Changing a nanobody one design at a time

The target is a peptidase inhibitor family I36 protein from Streptomyces zaomyceticus.

Target sequence: MPWPPLAALAALTAAGLGLSTFLNGPDEPPASTAAGYERCAPRFVCFFSGSGGRGEMCAWEHDDAVWSEGDRACDWARKAAPRSVFDNGGADPKGFVHVAHFAANDFEDALGCVPRGARRDLALARPITSHIWATDC

Starting nanobody, numbered sequentially along the chain: EVQLVESGGGQVETGGSLRLSCQASGSTGNIYLMAWFRQRPGKEREFVATISGRDGYPTYGSSVKGRFTISRDNAKSTVYLQMNSLKPEDTAVYYCYALASGVKSWGQGTQVTVSS

All structures here, and all verdicts on whether a replacement strengthens, weakens or maintains binding, are computed rather than measured.

Design 1. In a word, the predicted effect of p.Tyr57His is neutral. Tyr57, in the binder's CDR2, rests against the target's His62. Histidine keeps that ring contact and adds a hydrogen bond to the same residue, while the binder's Arg54 gains one to the backbone of target Phe96. These extra bonds bring no clear benefit, and the starting sequence remains the running best.

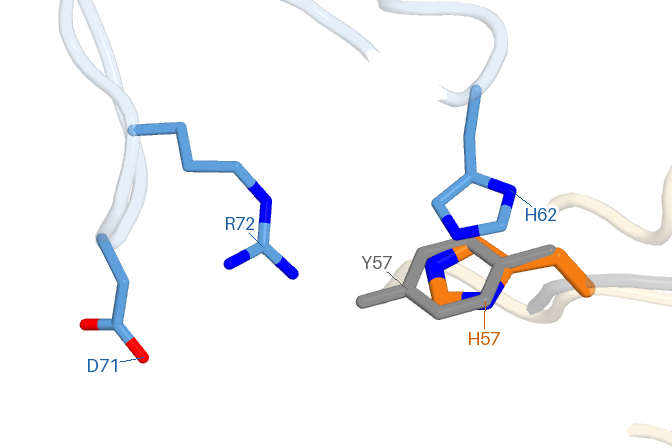
Replacement p.Tyr57His near target His62, Asp71 and Arg72, with the old side chain in gray, the new one in orange and target residues in blue. These views use one predicted model apiece and draw its polar contacts as dashes; the discussion ignores those that don't recur across predictions.

Design 2. The change combining p.Asp55Tyr and p.Leu99Val is predicted to hurt binding badly. Asp55 in CDR2 hydrogen-bonds to target His62, and Leu99 in CDR3 lies against target Phe107. The variant cannot be placed reliably on the target, so there are no new contacts to read. Tyrosine may be too bulky or valine too short, but their effects cannot be separated. Neither is kept.

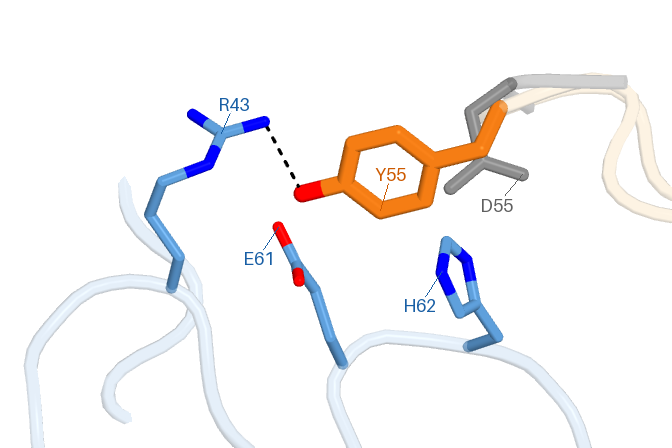
Replacement p.Asp55Tyr with target Arg43, Glu61 and His62.

Design 3. Replacement p.Gly102Leu makes predicted binding stronger. Glycine at this CDR3 position has no side chain and makes no lasting contact. Leucine reaches the target's Phe102, a strand residue that happens to share its number. Covering an aromatic ring with a hydrophobic side chain shields both from water, which probably explains the gain. This design becomes the running best.

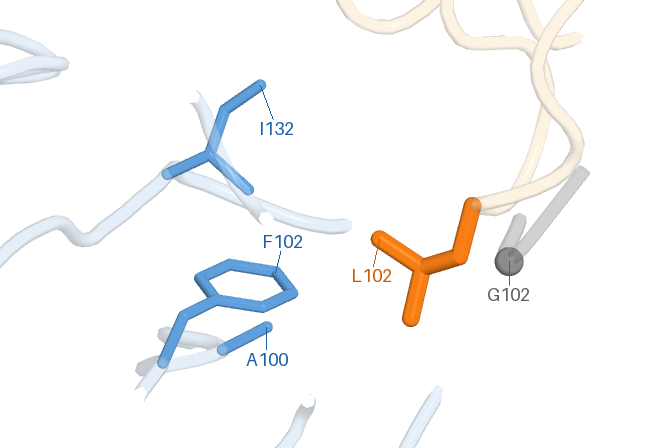
Replacement p.Gly102Leu with target Ala100, Phe102 and Ile132.

Design 4. Carrying p.Leu33Ile and p.Ser101Pro, the nanobody is predicted to be a weaker binder than the running best. Leu33 in CDR1 sits against target Phe107 and Ile132; isoleucine keeps both contacts and also meets Asp63. In CDR3, Ser101 has no regular partner, and proline only grazes target Thr135 and Asp136. A nonpolar group beside an acid, or a stiffened loop, could be costly, but the contacts do not settle the cause. Both replacements are dropped.

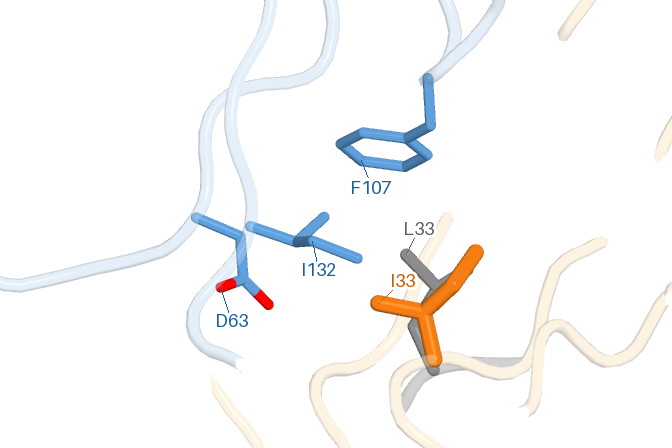
Replacement p.Leu33Ile with target Asp63, Phe107 and Ile132.

Design 5. For p.Asp55Lys with p.Tyr57Asn, the computed outcome for engagement of the target is a large loss. Both original CDR2 residues contact target His62, Asp55 through a hydrogen bond and Tyr57 through packing. The variant reverses the charge of one and removes the ring of the other, and no dependable bound structure emerges. Disturbing both partners of His62 may be too much, though either replacement could be responsible. The running best stands.

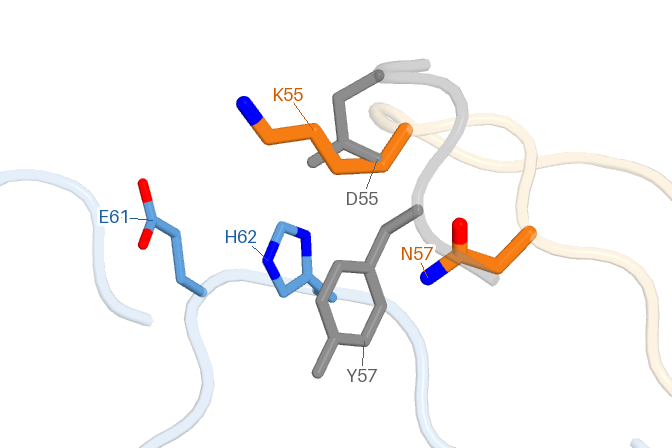
Replacements p.Asp55Lys and p.Tyr57Asn with target Glu61 and His62.

Design 6. When introduced into this binder, p.Asp55Asn has essentially no effect on predicted binding. Asparagine is close to aspartate in size and shape, and it preserves the hydrogen bond to target His62. This suggests that a short polar side chain is enough at position 55 and that the negative charge is dispensable. With nothing gained, Asp55 stays.

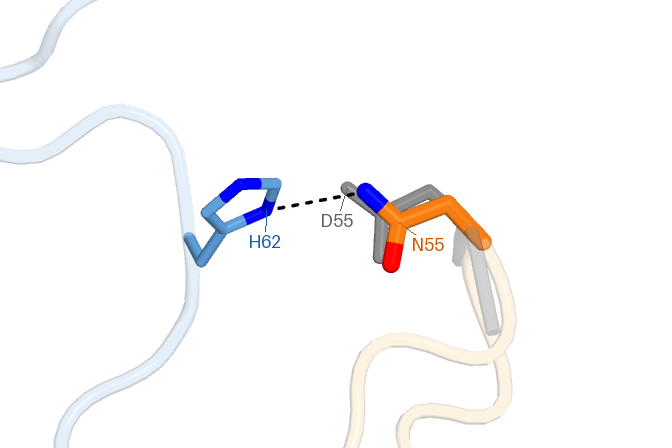
Replacement p.Asp55Asn with target His62.

Design 7. Summed up briefly, the prediction for p.Leu33Ile with p.Tyr57Gln is much worse. Like the residues they replace, Ile33 lies against target Phe107 and Ile132, and Gln57 against target His62. However, the binder's Tyr32, next to position 33 in CDR1, loses its hydrogen bond to the backbone of target Thr135. A small shift in how the binder sits may be involved, but it cannot be assigned to either replacement. Neither goes forward.

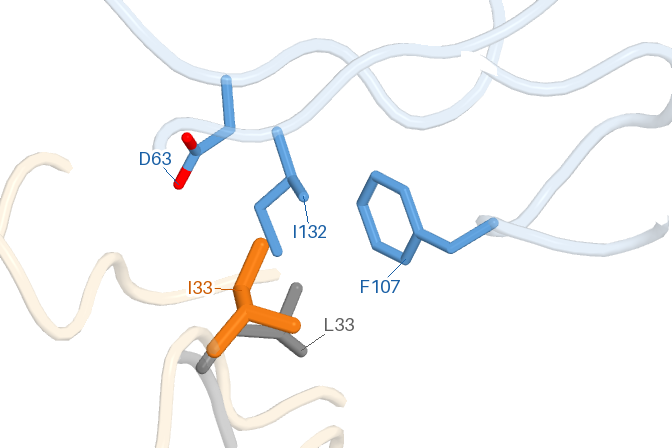
Replacement p.Leu33Ile with target Asp63, Phe107 and Ile132.

Design 8. The paired change of p.Arg54Ser and p.Tyr57Gln is expected to hurt binding severely. Arg54 in CDR2 hydrogen-bonds to the backbone of target Glu61 and lies against Phe96 and Trp133, although it is also near the like-charged Arg43 of the target. Serine is probably too short to fill that role, but the variant yields no trustworthy complex to inspect. Gln57, which removes the ring beside target His62, also appeared in the previous loss and may contribute. The pair is discarded.

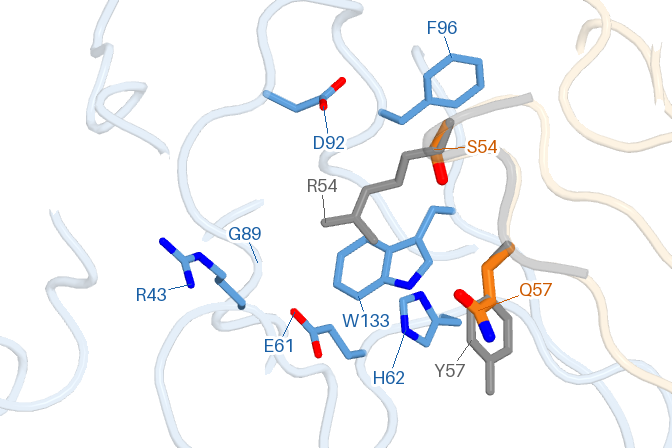
Replacements p.Arg54Ser and p.Tyr57Gln with target residues including Glu61, His62, Phe96 and Trp133.

Design 9. Together, p.Asn30Arg and p.Lys104Asn make computed binding weaker. Asn30 in CDR1 only brushes target Thr135. Arginine extends toward Lys94, Phe96 and Asp136 as well, but all its contacts are faint. In CDR3, Lys104 packs against target Glu108 and forms a salt bridge with it, whereas the shorter, neutral asparagine hardly reaches it. Losing that charge pair is a plausible cause, although Arg30 may share the responsibility. The running best is unchanged.

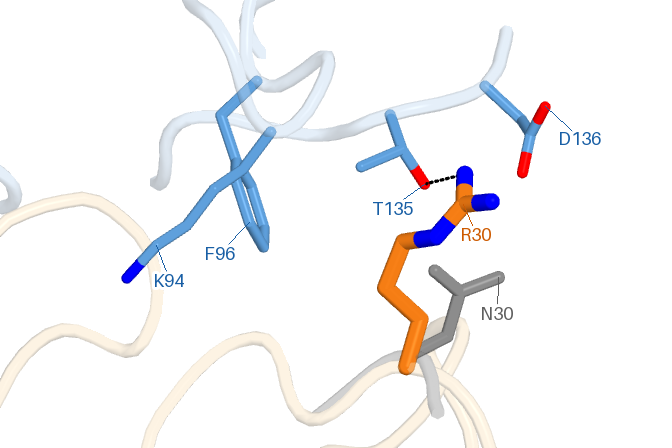
Replacement p.Asn30Arg with target Lys94, Phe96, Thr135 and Asp136.

Design 10. With p.Tyr57Met and p.Leu99Phe, the binder is predicted to hold the target less well than the running best. Met57 still rests on target His62. Phe99 keeps leucine's contact with target Phe107 and spreads onto Phe102 and Ile132, while the binder's Lys104 gains a hydrogen bond to the Phe107 backbone. Yet the binder's Tyr32 loses its hydrogen bonds to both the backbone and side chain of target Thr135. The broader packing may come at the expense of fit elsewhere, and neither replacement is retained.

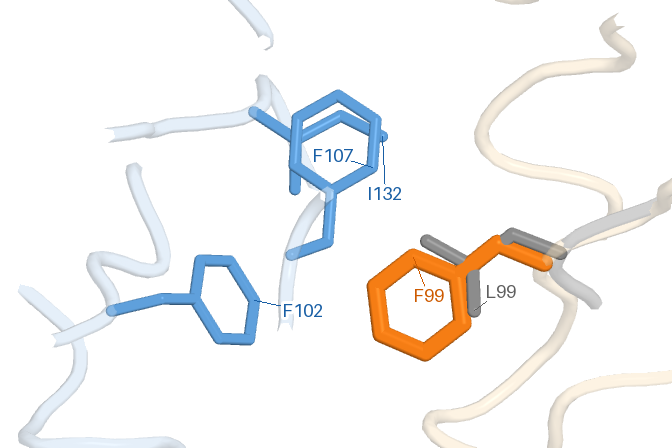
Replacement p.Leu99Phe with target Phe102, Phe107 and Ile132.

Design 11. The outcome of p.Tyr57His, now in a binder carrying Leu102, is no real change in predicted engagement. Histidine lies against target His62 as tyrosine does, this time without the added hydrogen bond. Together with design 1, this suggests that either flat ring serves here and that the extra bond matters little. Tyr57 remains.

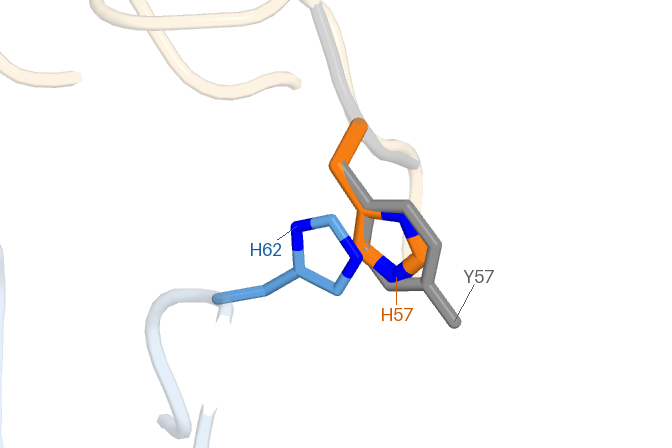
Replacement p.Tyr57His with target His62.

Design 12. Introduced on its own, p.Arg54Leu greatly impairs modelled binding to the target. Leucine removes the positive charge near target Arg43 and could in principle suit the rings of Phe96 and Trp133. However, it lacks arginine's reach and has no side-chain donor for the Glu61 backbone, and the variant finds no convincing position on the target. Hydrophobicity alone appears insufficient here, so Arg54 is kept.

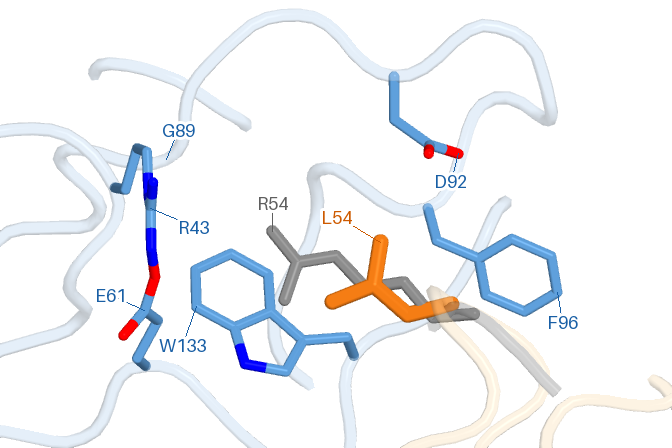
Replacement p.Arg54Leu with target residues including Arg43, Glu61, Phe96 and Trp133.

Design 13. One word describes the prediction for p.Gly53Ser with p.Tyr97Met: better. In CDR2, serine preserves the backbone hydrogen bond that glycine makes to target Lys94. At the base of CDR3, Tyr97 skims target Asp106, while methionine has no persistent target contact. The binder's Lys104 gains a hydrogen bond to the Asp106 backbone. Serine may steady its loop, or methionine may let CDR3 settle differently, but neither is tested alone. Both join Leu102 in the new running best.

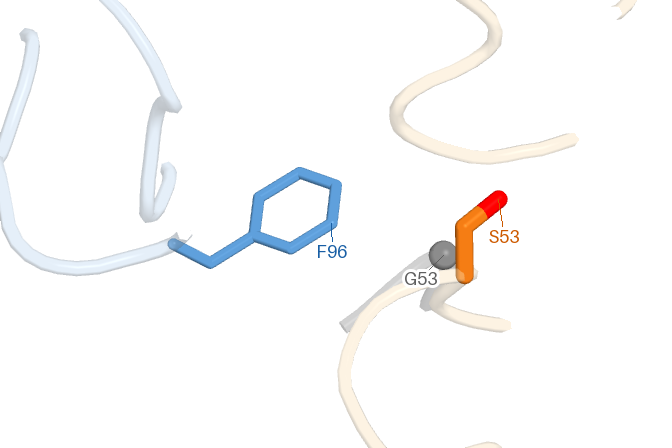
Replacement p.Gly53Ser with target Phe96.

Design 14. The change comprising p.Arg54His and p.Leu102Glu hurts predicted binding greatly. His54 still packs against target Phe96 and Trp133 but lacks arginine's hydrogen bond to the Glu61 backbone. Glu102 gives up leucine's contact with the target's Phe102, as might be expected of a charged group offered a nonpolar ring. Each replacement removes an interaction, so their shares of the loss are unknown. Both are set aside.

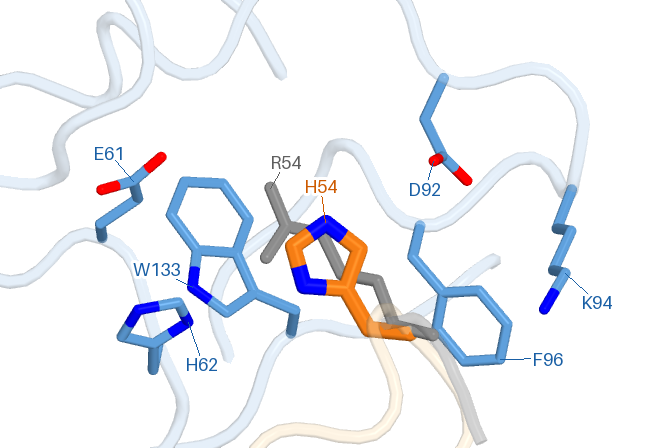
Replacement p.Arg54His with target residues including Glu61, Phe96 and Trp133.

Design 15. Replacement p.Leu33Phe makes modelled binding far weaker. Phenylalanine touches target Phe107 and Ile132 just as leucine does, and the binder's Arg54 gains a hydrogen bond to the backbone of target Phe96. But the binder's Leu99 comes away from Phe107, and its Tyr32 loses the bond to the backbone of target Thr135. The site seems sensitive to shape, with the larger ring probably displacing its neighbors. Leu33 stays.

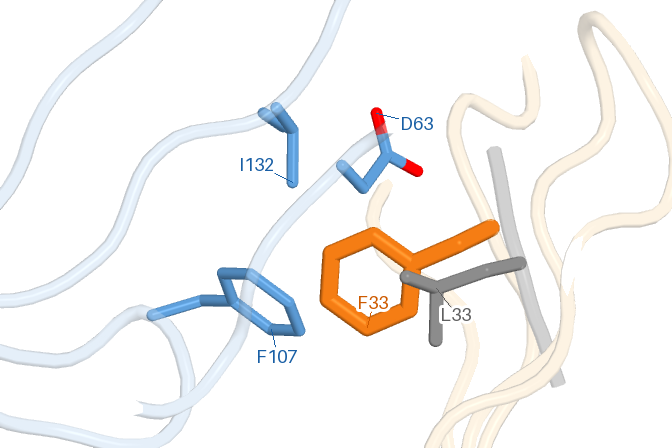
Replacement p.Leu33Phe with target Asp63, Phe107 and Ile132.

Design 16. Carrying p.Tyr32Gln and p.Arg54Met, the nanobody is expected to be a much weaker binder than the running best. Tyr32 covers target Phe96, Ile132, Ala134 and Thr135 and hydrogen-bonds to Thr135; glutamine retains only the packing on Phe96 and Ala134. Met54 stays against target Phe96 and Trp133 but loses the Glu61 backbone bond. New packing by the binder's Phe47, Leu99 and Lys104, on target Ala65, Ile132 and Phe107 respectively, apparently cannot compensate. Either replacement could drive the loss, and neither is adopted.

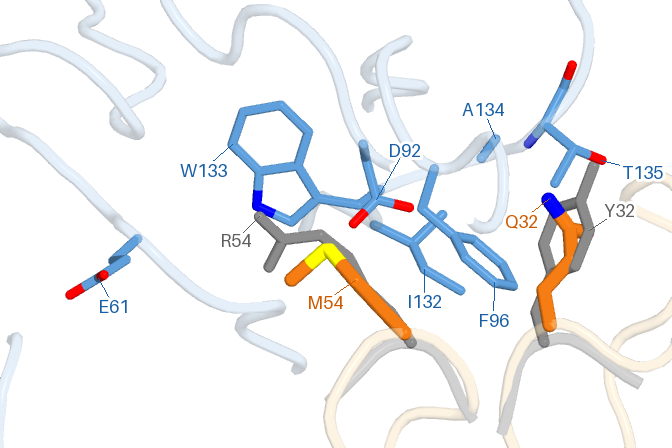
Replacements p.Tyr32Gln and p.Arg54Met with target residues including Glu61, Phe96, Trp133 and Thr135.

The best overall is design 13, which carries p.Gly53Ser, p.Tyr97Met and p.Gly102Leu. It is predicted to bind far better than the starting nanobody, with moderate confidence in the modelled interface.

Final sequence: EVQLVESGGGQVETGGSLRLSCQASGSTGNIYLMAWFRQRPGKEREFVATISSRDGYPTYGSSVKGRFTISRDNAKSTVYLQMNSLKPEDTAVYYCMALASLVKSWGQGTQVTVSS

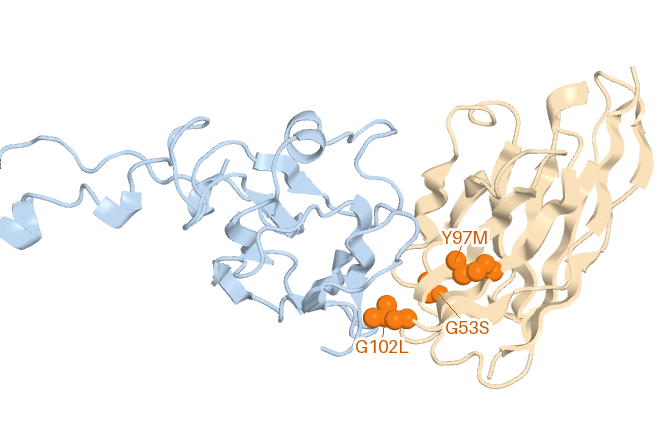
The final complex, with the target in pale blue, the binder in pale orange and side chains that differ from the start as orange spheres.

Against this target, the predictions favor well-fitted nonpolar packing surrounded by polar contacts. The binder's Leu33 and Leu99 cover target Phe107, with Leu33 also on Ile132, and Leu102 on target Phe102 is the only gain traced to a single replacement. Binder position 32 appears to suit tyrosine, whose ring packs broadly and which hydrogen-bonds to target Thr135. Position 54 favors arginine, which lies on target Phe96 and Trp133 while bonding to the Glu61 backbone.

Around target His62, the predictions accept aspartate or asparagine at binder position 55 and tyrosine or histidine at 57. They favor keeping Lys104 opposite target Glu108, and Ser53 and Met97 as a pair. The binder's Phe37, Ser52 and Lys65 contact target Asp106, Asp63 and Asp71 respectively, but their importance is untested.

The predictions argue most directly against phenylalanine at binder position 33 and leucine at 54. With less certainty, because the replacements come in pairs, they disfavor other substitutes at 33 and 54, glutamine at 32, tyrosine or lysine at 55, loss of the ring at 57, resizing Leu99 and glutamate at 102. They also disfavor extra packing that comes with the loss of Tyr32's hydrogen bonding to target Thr135.